A binding site built mostly from helices poses a problem of both shape and polarity. This one, on a transposase family protein from Escherichia coli (possibly a single domain of it), mixes aliphatic and aromatic side chains with charged residues and stretches of loop. A binder has to cover the greasy surface without stranding polar groups away from water.

The target sequence was: MELKKLMEHISIIPDYRQAWKVEHKLSDILLLTICAVISGAEGWEDIEDLGETHLNFLKQYGDFENGIPVHDTIARVVAGAYTLL

The starting binder, a 119-residue nanobody, was: QVQLQESGGGLVQAGGSLRLSCAASGIGEGLKFLAWYRQTPGKQRERIAIILIYDFTLYVDSVKGRFTISRDDAKNTMYLQMNSLIPEDTAVYYCNLLEFLPGPMLGFWGRGTQVTVSS

The two are predicted to dock like this:
């Protein structure tokens, strides 16, 4: 219930990146980041690693058919999104 | 540089209330998650409440319905309202800010404030 409500808010955030080059939506990367921080992530590599560990759970709420983005991508996208939130 | 300072701790009778404050300075413009942790001697720090984006909040079961995390962006201050306190709530309470900037994720901690709940 609570995660679905949070996803409703983040899914409407415009993605500032070029869509044709994007393997993961901004909303999916934010979902990954939030879930990883809740699970104790302390860095971008932790977020990637926890994403791999919890992939099946993440697939219930986001599109991770292409797996988990590498940590550099996660960092760039999340840091680039600060003005949208 | 980011600095966090907790206040509002102290001694309180069981069933009572306290409100903790966490004043922040030097904050950047990145996305931020704000949390309260607590620690009793000999145990690991436990995150008991967190504010995510859009003021979405999560609590551990032991404090749900009794504690409320909140923030005032105009004052750069986070709060923890603690009601119906029990002796098991006795701990050092820490505020935590996780900031998402280009480069490494940055976590900041306050010095902690003691809360003691007498039976």
């Amino acid at each position: 219930m609570e995660l679905k409500k949070l996803m409703e808010h983040i899914s409407i955030i415009p993605d500032y990146r070029q869509a044709w080059k994007v393997e993961h939506k901004l909303s999916d990367i934010l979902l990954l980041t939030i879930c990883a921080v809740i699970s104790g992530a302390e860095g971008w590599e932790d977020i990637e690693d926890l994403g791999e560990t919890h992939l099946n759970f993440l697939k219930q709420y986001g599109d991770f058919e292409n797996g988990i983005p590498v940590h550099d991508t996660i960092a760039r996208v999340v840091a680039g999104a600060y003005t949208l939130l | 540089q980011v600095q966090l300072q907790e206040s509002g701790g102290g001694l309180v009778q069981a069933g009572g209330s306290l409100r903790l404050s966490c004043a922040a300075s030097g904050i950047g413009e990145g996305l931020k998650f704000l949390a309260w942790y607590r620690q009793t001697p000999g145990k690991q720090r436990e995150r008991i409440a967190i504010i995510l984006i859009y003021d979405f909040t999560l609590y551990v079961d032991s404090v749900k319905g009794r504690f409320t995390i909140s923030r005032d962006d105009a004052k750069n201050t986070m709060y923890l309202q603690m009601n119906s306190l029990i002796p098991e709530d006795t701990a050092v309470y820490y505020c935590n800010l996780l900031e998402f900037l280009p480069g490494p994720m940055l976590g900041f901690w306050g010095r902690g404030t003691q809360v003691t709940v007498s039976s």

Nothing was measured at the bench, so every structure and binding effect here is a computed prediction. Numbering runs sequentially along each chain, not by an antibody scheme, and residues belong to the binder unless assigned to the target. Each variant was made from the current lead, the best design up to that point.

## Variant 1: E29→G and L52→D

Under E29→G and L52→D, interaction with the target was predicted to be strongly disfavoured. E29 in CDR1 had only grazed target Y82, while L52 in CDR2 had rested against target I34. The variant could not be placed reliably, so its contacts were unknown. A carboxylate beside isoleucine was a plausible cause, although glycine could also have loosened CDR1. The starting design remained the lead.

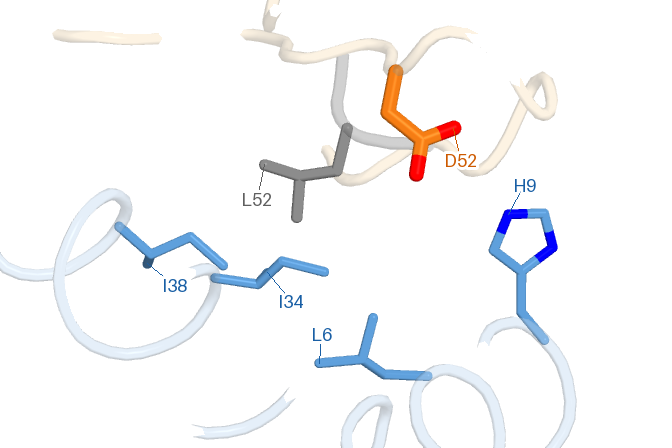
L52→D is shown with target L6, H9, I34 and I38, with the old side chain gray, the new one orange and target residues blue. In every panel, a dashed line is a polar contact in that particular model; some don't hold up in repeat predictions, and the text doesn't count them.

## Variant 2: G30→S and G107→R

Carrying G30→S and G107→R, the binder formed a far stronger predicted interaction and became the current lead. Position 30 in CDR1 brushed target Y82 before and after. In CDR3, R107 just reached target A41, where glycine had made no lasting contact, and framework R47 lost its hydrogen bond to the backbone of target V37. These small changes did not explain so large a gain, and neither mutation could be credited alone.

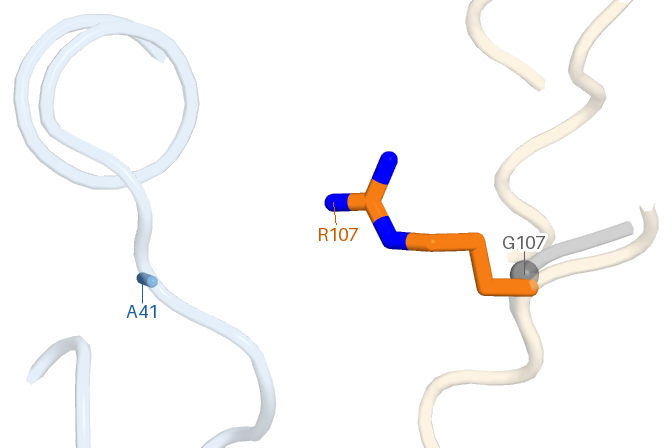
G107→R is shown with target A41.

## Variant 3: L31→I

When L31→I was modelled, it came out behind the current lead and was dropped. L31 in CDR1 had leaned on target L85, whereas isoleucine met target V78, A81 and Y82 as well. Touching more residues evidently did not ensure a better fit. Isoleucine branches closer to the backbone and may have strained the loop, though the contacts did not show this.

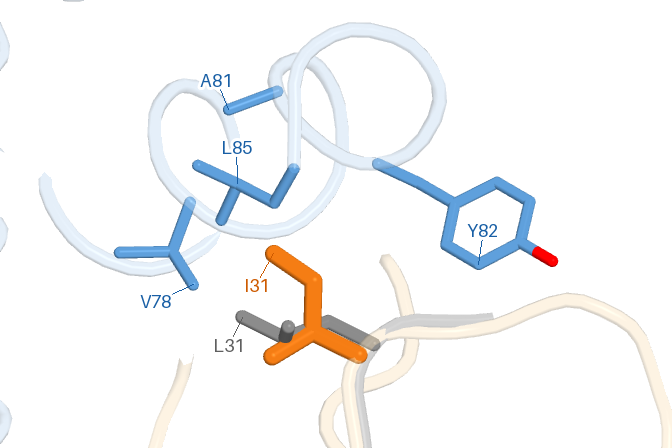
L31→I is shown with target V78, A81, Y82 and L85.

## Variant 4: G103→K

With G103→K, the binder was expected to bind about as tightly as before. The backbone of G103 in CDR3 had hydrogen-bonded to target W44. Lysine only skimmed target W44 and D72, but the backbone of neighbouring P102 took up a bond to that tryptophan, which may have offset the loss. The lead kept glycine.

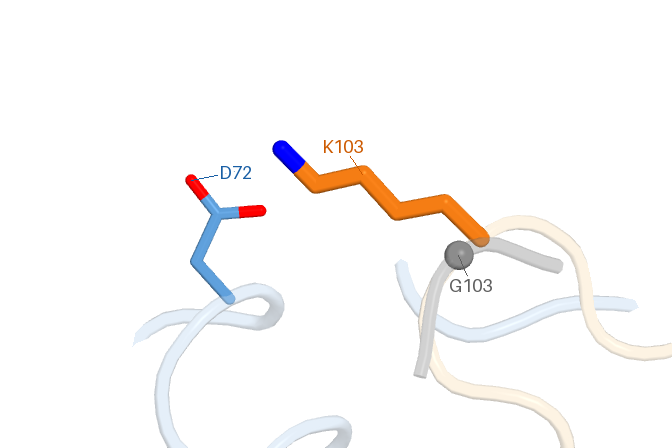
G103→K is shown with target D72.

## Variant 5: F33→R and L52→D

The pair F33→R and L52→D seemed to hurt predicted binding severely and was discarded. F33 in CDR1 had covered target I34 and V37, with L52 also against target I34. No dependable bound arrangement emerged afterwards. Both mutations put charge where hydrocarbon had met hydrocarbon, probably making the patch costly to bury. L52→D had now appeared in two large losses, though never alone.

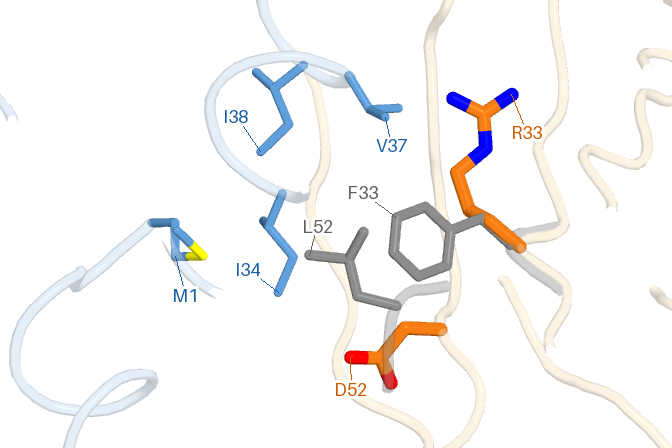
F33→R and L52→D are shown laid onto the earlier design's pose, with target M1, I34, V37 and I38.

## Variant 6: M105→Y

Making M105→Y sent predicted binding sharply down. M105 in CDR3 had nestled against target G43, W44 and I47. Tyrosine managed only a glancing contact with target E42, and L52 lost its packing against target I34. A flexible methionine may have fitted where a rigid, hydroxyl-bearing ring could not, with the disturbance spreading to CDR2. Methionine stayed.

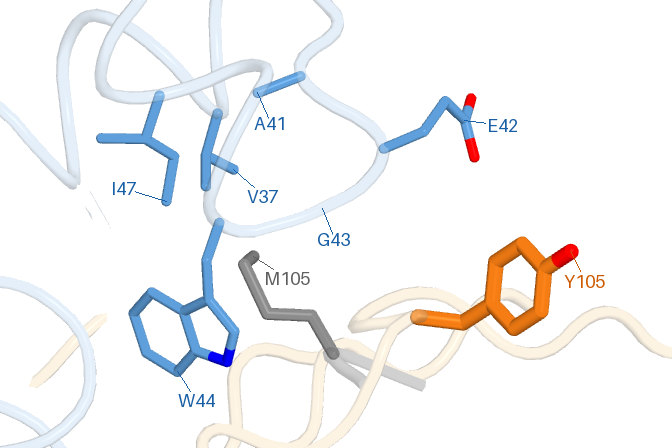
M105→Y is shown with target V37, A41, E42, G43, W44 and I47.

## Variant 7: S30→E and L52→V

Under S30→E and L52→V, the modelled interaction was disfavoured, and the lead was unchanged. Glutamate, like serine, hardly reached target Y82. Valine kept the contact with target I34, and Y54 gained a hydrogen bond to the backbone of target L84. The contacts offered no clear reason for the loss, although the shorter valine may have filled its space less well.

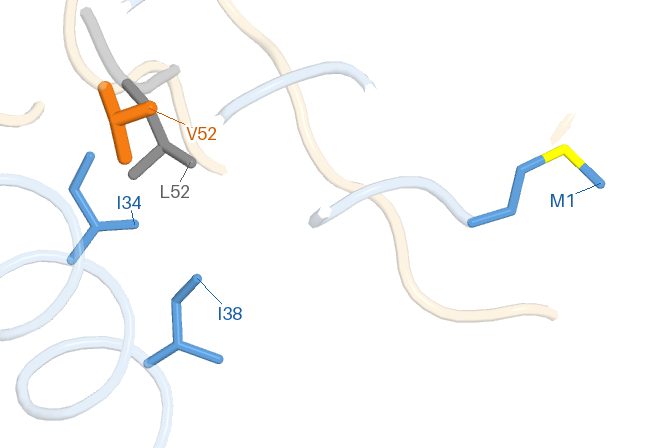
L52→V is shown with target M1, I34 and I38.

## Variant 8: F56→E

Carrying F56→E, the binder roughly matched the current lead in predicted binding. F56 in CDR2 had lain against target L6 and H9. Glutamate kept those contacts and added a hydrogen bond to the histidine, perhaps repaying the loss of the ring. This position tolerated a charge, but the mutation was not carried forward.

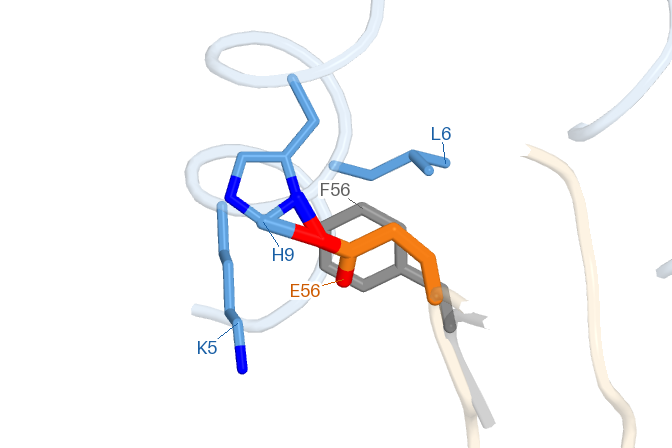
F56→E is shown with target K5, L6 and H9.

## Variant 9: S30→R and Y54→F

Tested computationally, S30→R with Y54→F finished behind the current lead and was set aside. Position 30 still only brushed target Y82. Y54 in CDR2 had contacted target H9, I13 and L85, whereas phenylalanine exchanged target L85 for I10. Removing the hydroxyl may have drawn the ring away from the end of the target chain, but R30 could also have contributed.

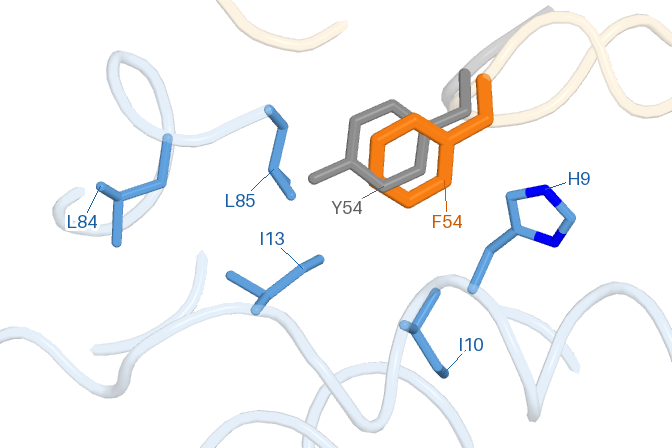
Y54→F is shown with target H9, I10, I13, L84 and L85.

## Variant 10: Y54→R

With Y54→R, the binder was expected to bind more tightly, and it became the current lead. Arginine preserved tyrosine's packing against target I13 and L85 and hydrogen-bonded to the backbone of target L84. Its own backbone bonded to target H9 and to the backbone of target L85. Elsewhere, framework K64 gained a salt bridge with target E2, while G103 lost its bond to target W44.

Arginine has a hydrocarbon stem and a tip rich in hydrogen-bond donors. That combination probably suited a spot where greasy side chains lay beside accessible backbone.

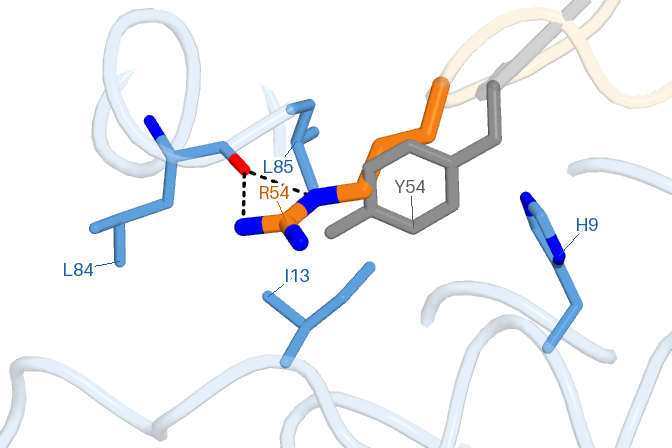
Y54→R is shown with target H9, I13, L84 and L85.

## Variant 11: P102→E and P104→A

The CDR3 pair P102→E and P104→A seemed to help predicted binding, and both entered the lead. P102 had sat against target A79, whereas glutamate lay along target A75 and R76 and formed a salt bridge with the arginine. Position 104 touched target W44 only lightly as either residue. The charge pair was the most visible explanation, but removing prolines also frees a backbone, so the credit could not be divided.

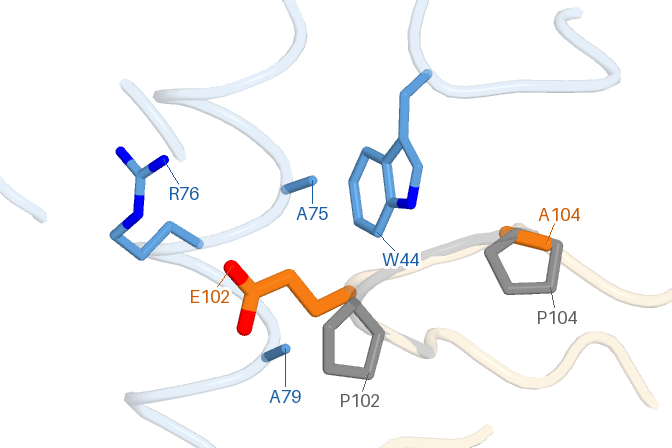
P102→E and P104→A are shown with target W44, A75, R76 and A79.

## Variant 12: R54→G and E102→P

Making R54→G and E102→P lowered predicted binding, so neither was kept. Glycine held no persistent contact, giving up arginine's interactions with target I13, L84 and L85. Proline returned to target A79 at the expense of the salt bridge with target R76. A new hydrogen bond from R107 to the backbone of target A41 apparently could not make up for the combined losses.

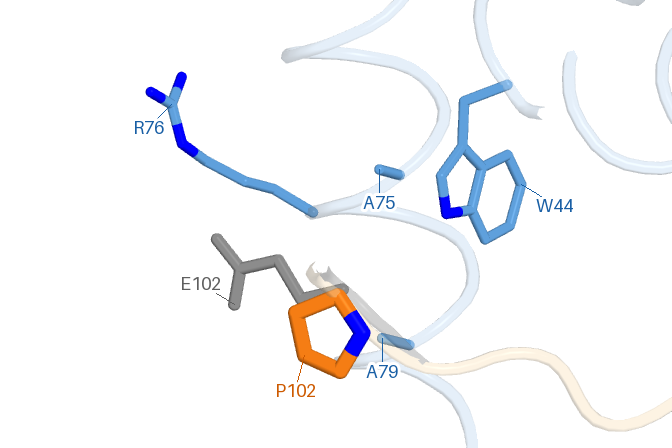
E102→P is shown with target W44, A75, R76 and A79.

## Variant 13: R54→W and L98→M

Under R54→W and L98→M, the computed interaction was disfavoured, and the lead stood. Tryptophan spread over target H9, I10, I13 and L85 but lacked arginine's hydrogen bonds to the target backbone. In CDR3, methionine met target V37 as leucine had. L52 and L58 also gained contacts with target L6 and I38, respectively. Extra packing may have been a poor substitute for the polar bonds, although an effect of M98 could not be excluded.

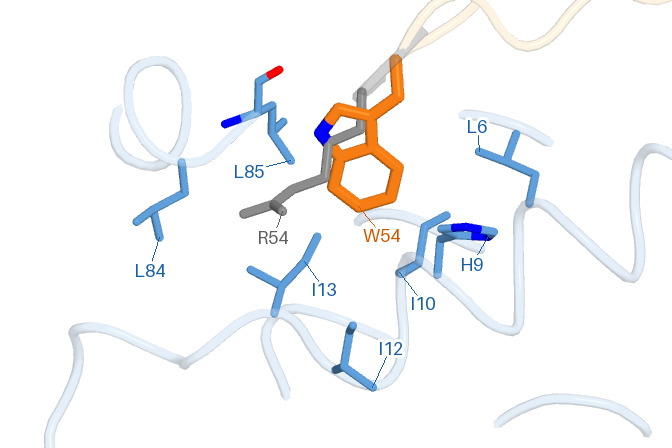
R54→W is shown with target L6, H9, I10, I12, I13, L84 and L85.

## Variant 14: L52→V and M105→F

Carrying L52→V and M105→F, the binder formed a weaker predicted interaction than the current lead and was not retained. Valine again stayed against target I34. Phenylalanine kept methionine's contacts with target G43, W44 and I47 and added target E42. Hydrogen bonds also appeared between the E102 backbone and target W44, and between R107 and the backbone of target A41. These contacts did not account for the decline, though both valine at 52 and a ring at 105 had featured in earlier losses.

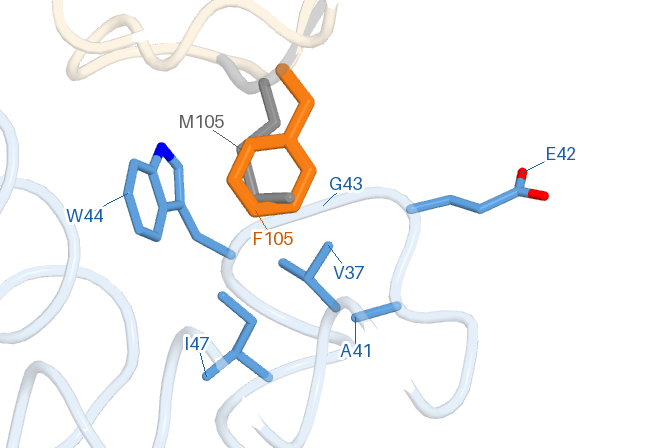
M105→F is shown with target V37, A41, E42, G43, W44 and I47.

## Variant 15: L98→D

When L98→D was modelled, it fell behind the current lead. Leucine had pressed against target V37, which aspartate scarcely reached. M105 picked up target V37 but let go of target I47. A short, charged side chain probably made a poor cover for valine, and methionine may have shifted to fill the gap. Leucine was retained.

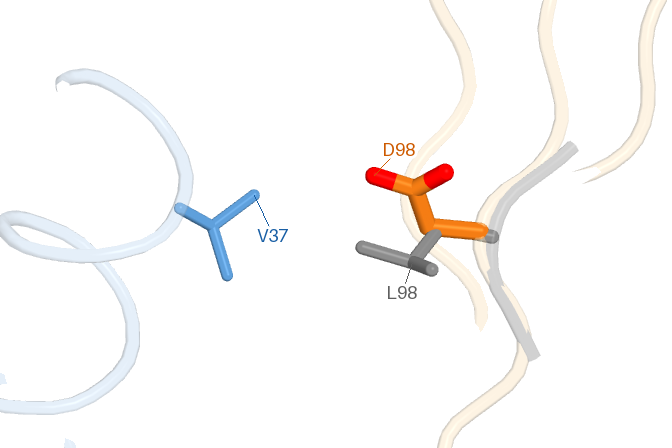
L98→D is shown with target V37.

## Variant 16: F33→L and F56→Y

With F33→L and F56→Y, the binder was expected to bind less tightly, and neither was adopted. F33 had spanned target I34 and V37, but leucine only grazed the valine. Y56 kept phenylalanine's contacts with target K5, L6 and H9 and added a hydrogen bond to target E2. The E102 backbone gained a bond to target W44, while R54 lost its backbone pairing with target L85. Thinner coverage at position 33 was a plausible cause, though it was not isolated.

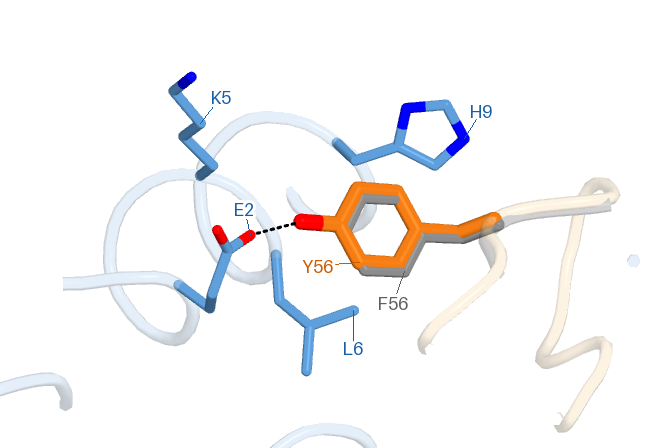
F56→Y is shown with target E2, K5, L6 and H9.

## The resulting design and the target's preferences

The best design was variant 11, which carried G30→S, Y54→R, P102→E, P104→A and G107→R. It was predicted to bind far better than the start, with a confidently modelled interface.

Its sequence was: QVQLQESGGGLVQAGGSLRLSCAASGIGESLKFLAWYRQTPGKQRERIAIILIRDFTLYVDSVKGRFTISRDDAKNTMYLQMNSLIPEDTAVYYCNLLEFLEGAMLRFWGRGTQVTVSS

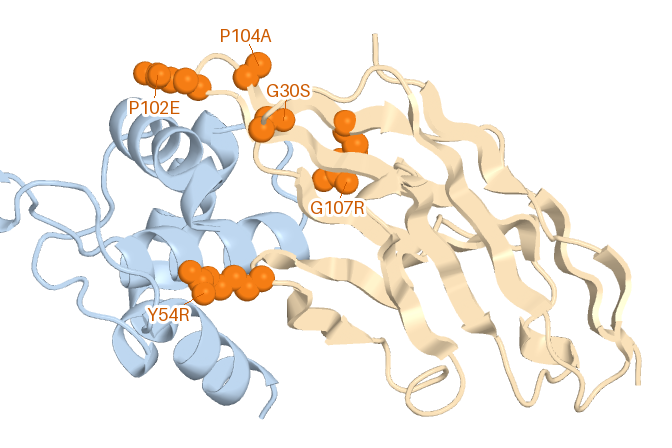
The final complex is shown with the target pale blue, the binder pale orange and side chains that differ from the start as orange spheres.

The predictions favoured a hydrophobic cover over target I34 and V37, supplied by an aromatic F33 and leucines at 52 and 98. I53 and F100, neither of which was varied, extended that cover. Flexible methionine was preferred at 105, against target G43, W44 and I47, and leucine over isoleucine at 31, beside target L85.

Around this core, the predictions favoured polar groups with specific partners. The clearest was arginine at 54, which bonded to the backbone at the end of the target chain. Glutamate at 102, introduced with A104, paired with target R76. S30 and R107 were strongly favoured together for reasons that remained unclear, while positions 56 and 103 accepted a charged residue with little change.

The predictions argued against charge at 33, 52 or 98, smaller side chains at 33 or 52, rings at 105 and replacing R54. Of these, only L98→D and M105→Y were tried alone. Added contacts often accompanied weaker predicted binding, so matching each side chain to its patch of target was a better guide than simply touching more of it.